Client: What surface does this minibinder cover on its target, a tail assembly chaperone from an unclassified Annadreamyvirus?

Target, possibly one domain of the protein: MASGYTSKLHDGEQEFSEFVLDCARAFGAYIHLRDEPNAVLSKIEDDTPNRIRALDRAQQAYDEFTALSEDEQKEMHKEYVLRTRKYNEDSAKNRTEVAERYGRMLGKVIAWNPPKELENLKDFMKEQLESSIEFDCKPYEAKILEFDEWLDNHVSHLLRSIEYAEDDIEKEKKRVKEQHAWHEALLKAAQQF

Starting binder: SGPTAGLSPPEKIRYHLREHLKKRRPRLSRLLIEQIGDGDPQAAIEETRQQLIDSIDEYIAAL

Predicted structure:
Amino acid sequence: MASGYTSKLHDGEQEFSEFVLDCARAFGAYIHLRDEPNAVLSKIEDDTPNRIRALDRAQQAYDEFTALSEDEQKEMHKEYVLRTRKYNEDSAKNRTEVAERYGRMLGKVIAWNPPKELENLKDFMKEQLESSIEFDCKPYEAKILEFDEWLDNHVSHLLRSIEYAEDDIEKEKKRVKEQHAWHEALLKAAQQF
Amino acid sequence: SGPTAGLSPPEKIRYHLREHLKKRRPRLSRLLIEQIGDGDPQAAIEETRQQLIDSIDEYIAAL
């Protein structure tokens, strides 16, 4: 994955001077982002209805799939194969393009003769690019599963989606309950002035 | 390979549903096993399929 220093190159072209400045900013290490000064007591938003709808959609997906005939499930598998082949082709092309962009910038960094005060920055820039090439451009292809194994994985995925949606509902209910309790305690404490 | 090798698509689906229920509804799974005794849980599911389906529906409706 691209680091916070190389993400712009991962996503597209970047000028050498911008890359230098981005790296220099992070190398300076002691700059903190300003805190948001607005610890405002806002109205408690309850997202439980949306999360219930997500559970309904996950349940519906499971119900629809398990109601399909074996032939219909095999047709879905064929679509999965085509999508995965396209993903693998597109990913390979993207990795090649990213590797070319990283390589061109690395060449510029290697050729740069910086002032003495910036020699450590050059080393840092080189290390970031080399690391990004190693991790972002490593060949990878998603395995294409035969129908039998795909079916196991697909059903398991549908059930995990239900599990995650259930857990999300519980988390939101707990969050809202805790925020109400905290808000009531704050209001009560404020009344004691 | 794996615990569902050689099973038909409906049998694979039933296996994954049962494992899901064991994880998410351990009380329900335990009650079904106790109701049937030492019997095979898959056979118990086949004998009480509608009762299990109704119990799942009740759980989902309570969410």

Consultant: It covers a helical, largely acidic face, where the target's D148, D152, E163 and E166 lie alongside nonpolar L151, V155 and L159. All structures and binding effects here are model predictions, and experiments might show otherwise.

Client: The first candidate combines K12R and S29A in the binder's first helix. What do those positions do?

Consultant: K12 forms salt bridges with target D148 and D152 and rests against L151, while S29 has no stable contact. The pair is predicted to strengthen binding and becomes the working design. The binder shifts, and R12 keeps both bridges while adding a hydrogen bond to D148's backbone. Arginine's extra hydrogen-bond donors may help, but neither mutation is tested alone.

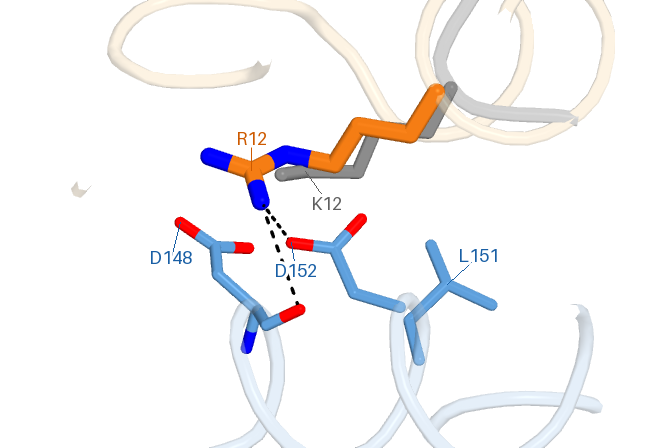
K12R beside target D148, L151 and D152, with the old side chain gray, the new orange and target residues blue. Each close-up shows one of several predicted models, with close polar atoms joined by dashes; the text counts only contacts that most of the models share.

Client: What about R24H?

Consultant: Binder R24 pairs with target E163, E166 and D167. Predicted binding is weaker with histidine, and the binder cannot be placed reliably. A shorter, mostly neutral side chain probably serves this acidic cluster poorly.

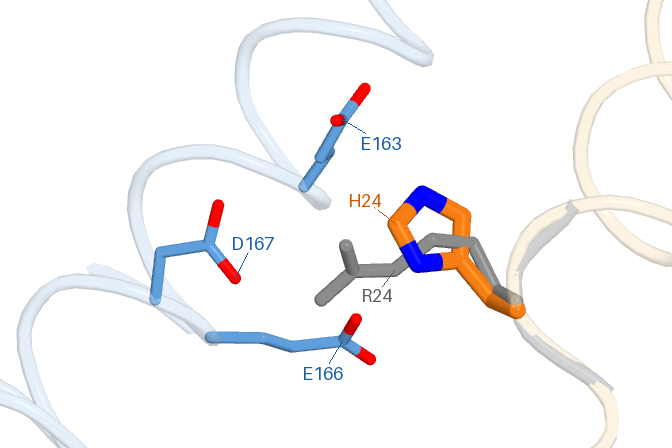
R24H with target E163, E166 and D167.

Client: And L17D?

Consultant: Binder L17 only grazes target Y62 and L159. The mutation is computed to be about neutral. D17 hydrogen-bonds to Y62, but the binder shifts and its R12 loses the bridge to target D148, perhaps cancelling the gain.

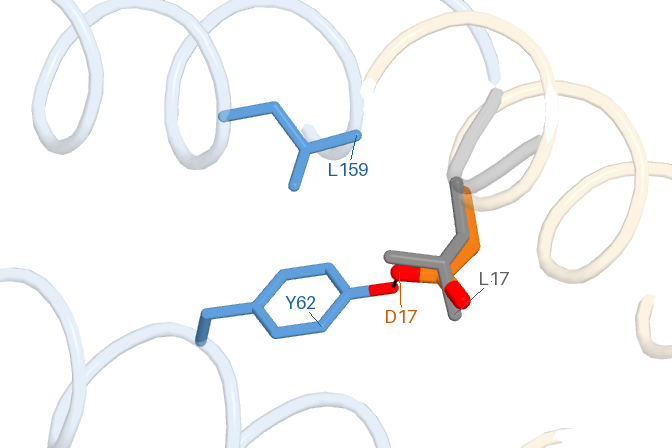
L17D with target Y62 and L159.

Client: How does R25I fare?

Consultant: Binder R25 forms a salt bridge with target E166. Replacing it is predicted to strengthen binding greatly, and R25I joins the working design. I25 makes no lasting contact, but binder R27 now pairs with E166. That handover may suit the helix better, though it hardly explains so large a gain.

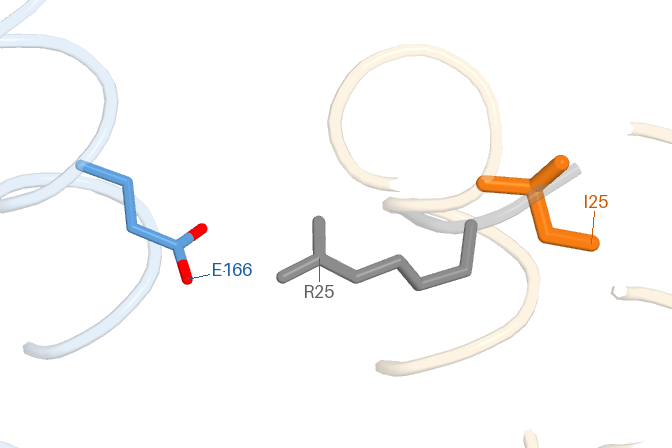
R25I with target E166.

Client: What happens with D38E and Q42E together?

Consultant: Neither binder residue contacts the target consistently at this stage. Predicted binding is essentially unchanged, and the two glutamates find no steady partners either.

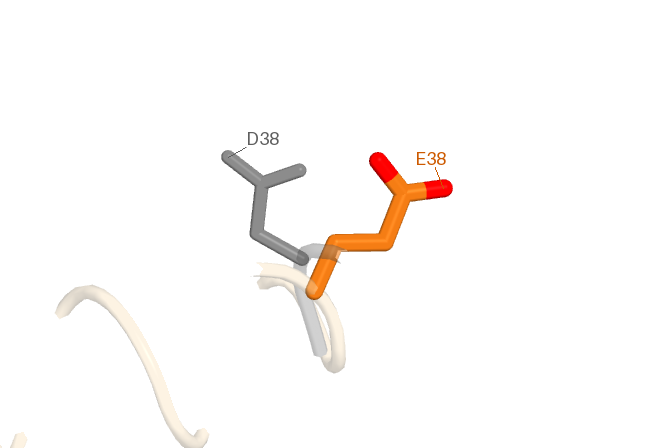
D38E, with the old binder overlaid on the new pose and no target residue near enough to draw.

Client: And P9K with R24N?

Consultant: Binder P9 sits against target E70, F147 and L151, while R24 bridges to E166 and D167. The combination is computed to be strongly unfavorable, leaving no dependable binding arrangement. Losing R24's charge is a plausible cause, given the histidine result, but the lysine could also contribute.

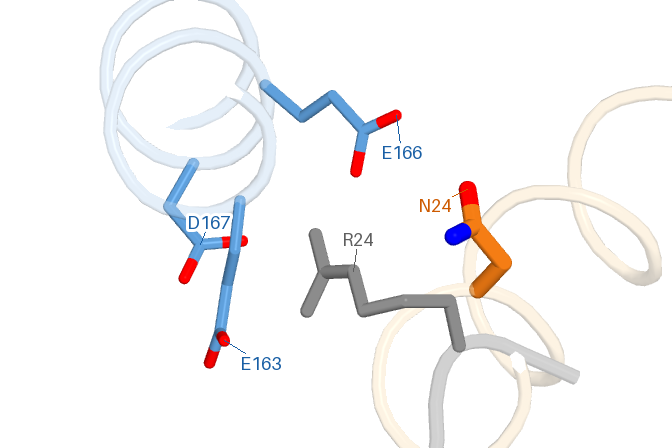
R24N overlaid on the earlier design's pose, with target E163, E166 and D167.

Client: What does I13S do?

Consultant: Binder I13 lightly brushes target Y62, T66, Q73, L151 and V155. Serine is predicted to weaken binding. It retains only faint contact with Y62, T66 and V155, suggesting that even loose nonpolar coverage of this patch is useful.

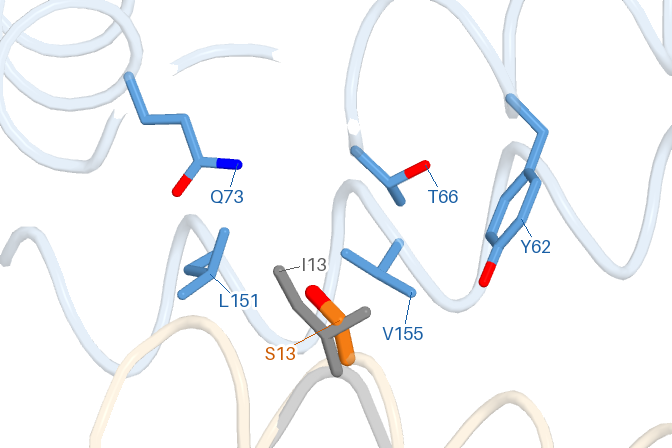
I13S with target Y62, T66, Q73, L151 and V155.

Client: How about P9A?

Consultant: This replaces the binder proline lying against target E70, F147 and L151. Predicted binding stays about level. Alanine keeps only the E70 contact, so the ring's other contacts seem dispensable.

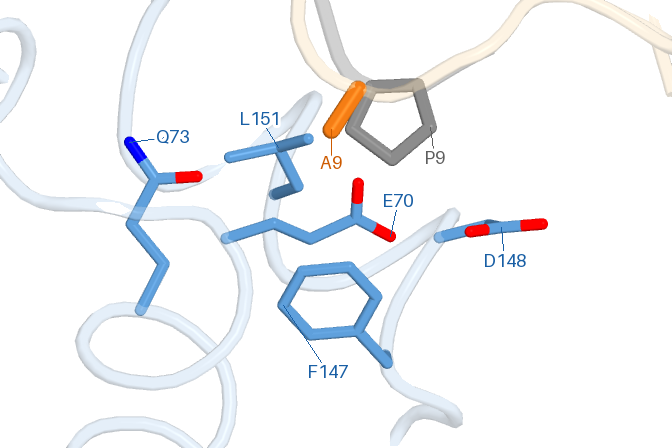
P9A with target E70, Q73, F147, D148 and L151.

Client: And its neighbor, P10A?

Consultant: Binder P10 has no persistent partner on the target. The mutation is computed to make little difference, and alanine likewise stays out of the interface.

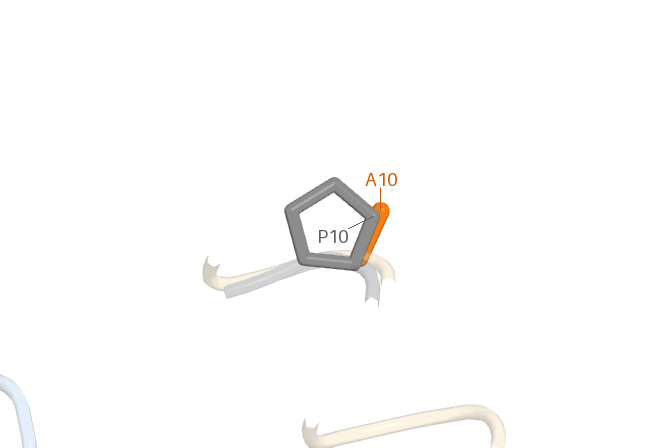
P10A, with no target residue near enough to draw.

Client: What comes of H16F with R24F?

Consultant: Binder H16 hydrogen-bonds to target D152 and S156 and touches V155, while R24 bridges to E166 and D167. Predicted binding is much weaker, and the binder's placement becomes uncertain. Phenylalanine can supply neither those hydrogen bonds nor the charge, though the two mutations' effects cannot be separated.

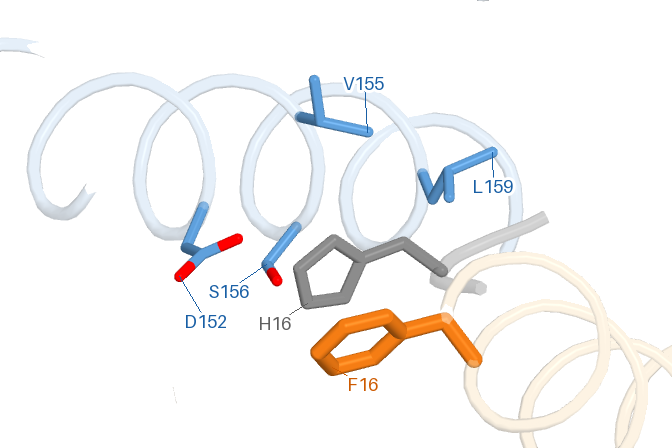
H16F overlaid on the earlier design's pose, with target D152, V155, S156 and L159.

Client: What about I33A?

Consultant: Binder I33 makes no regular contact with the target. Alanine is computed to be strongly favorable and enters the working design. It makes no steady contact either, but the interface adjusts: binder I13 settles against target V155, and binder H20 against target E163. Meanwhile, binder R24 loses its bridge to target D167, and binder E34 approaches the like-charged target E170. The effect seems indirect, and these mixed changes do not explain its size.

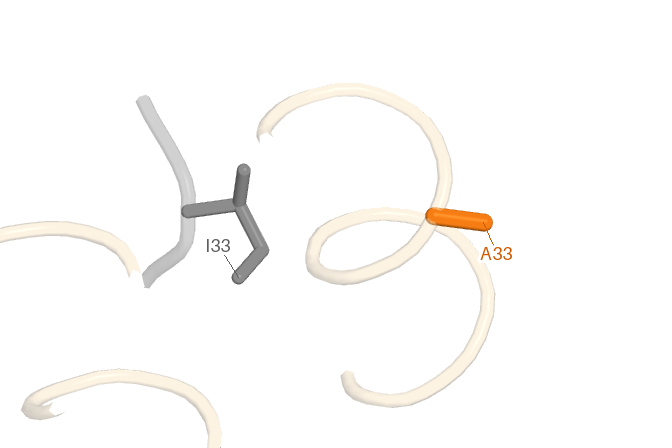
I33A, with the old binder overlaid on the new pose and no target residue near enough to draw.

Client: How does L17M compare?

Consultant: Binder L17 still just skims target Y62 and L159. Methionine leaves predicted binding much the same. It leans on Y62, but binder I13 loses its close fit to target V155, possibly an even trade.

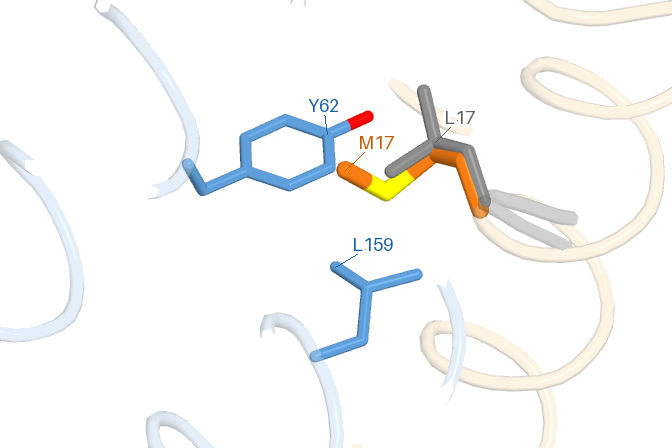
L17M with target Y62 and L159.

Client: And H16V?

Consultant: Binder H16 hydrogen-bonds to target D152 and lies against V155. Valine is predicted to weaken binding sharply, with no trustworthy placement of the binder. The short, branched side chain cannot make that bond and probably fills the site poorly.

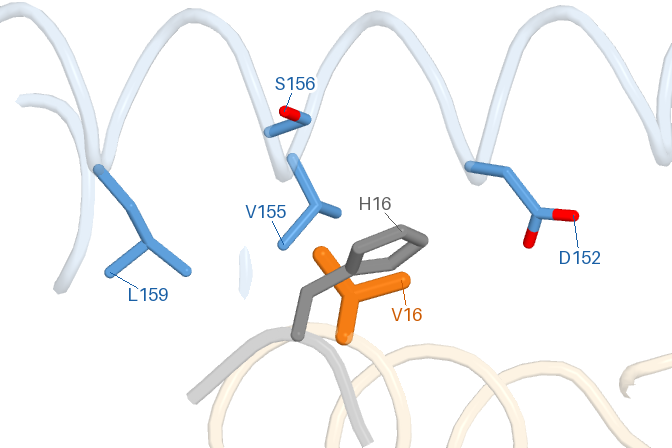
H16V with target D152, V155, S156 and L159.

Client: What does I13V give?

Consultant: Binder I13 now rests on target V155. Predicted binding is about the same with valine, which only brushes Y62, T66, L151 and V155. Taken with serine, this suggests nonpolar character matters more than exact size.

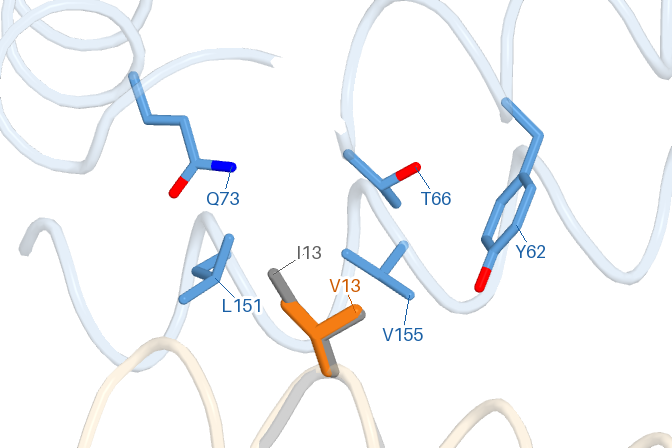
I13V with target Y62, T66, Q73, L151 and V155.

Client: And H16Y?

Consultant: This replaces the binder histidine that bonds to target D152 and touches V155. The mutation is computed to be unfavorable. Tyrosine keeps both interactions, but binder T4 and R12 lose close packing with target D152, and binder I13 moves from target V155 to T66. The larger ring probably displaces its neighbors, so a hydrogen bond alone seems insufficient.

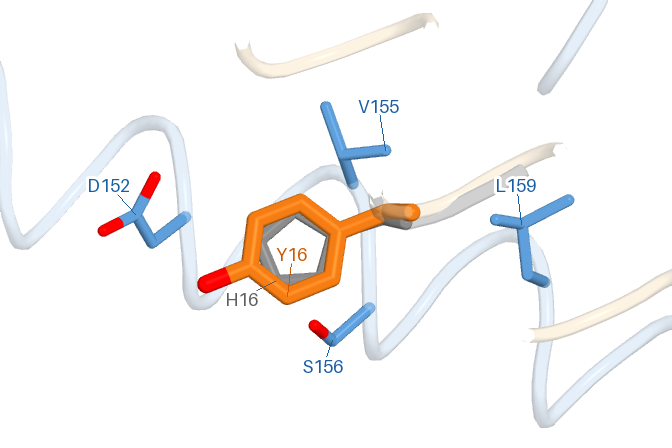
H16Y with target D152, V155, S156 and L159.

Client: Which design comes out best overall?

Consultant: The one carrying K12R, S29A, R25I and I33A. Its predicted binding is far stronger than the starting binder's, and its interface is modelled with confidence.

Final binder: SGPTAGLSPPERIRYHLREHLKKRIPRLARLLAEQIGDGDPQAAIEETRQQLIDSIDEYIAAL

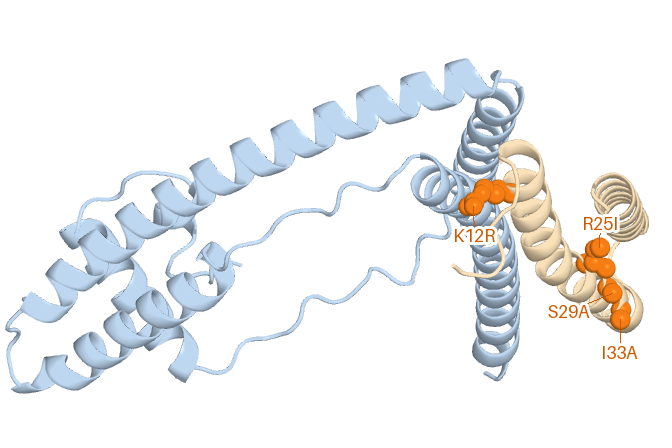
The final complex, with the target pale blue, the binder pale orange and side chains that differ from the start as orange spheres.

Client: So what does this target want from a binder?

Consultant: The predictions favor a helix presenting positive and hydrogen-bonding groups to the acidic face. Binder R12 and H16, joined by T4, gather around target D152, with R12 also bridging to D148. Further along, binder H20 covers target L159 and I162, binder K23 pairs with target E163, and binder R24 and R27 share target E166. Binder D38 and D40 meet target K177, though their contribution is not isolated.

On the binder, the predictions favor histidine at 16, arginine at 24, and isoleucine or valine at 13. Isoleucine at 25 and alanine at 33 are also favored, apparently indirectly, while positions 9, 10 and 17 tolerate some change. They argue against removing the charge at 24, putting a small polar residue at 13, or giving 16 a side chain that cannot both fit and hydrogen-bond to target D152.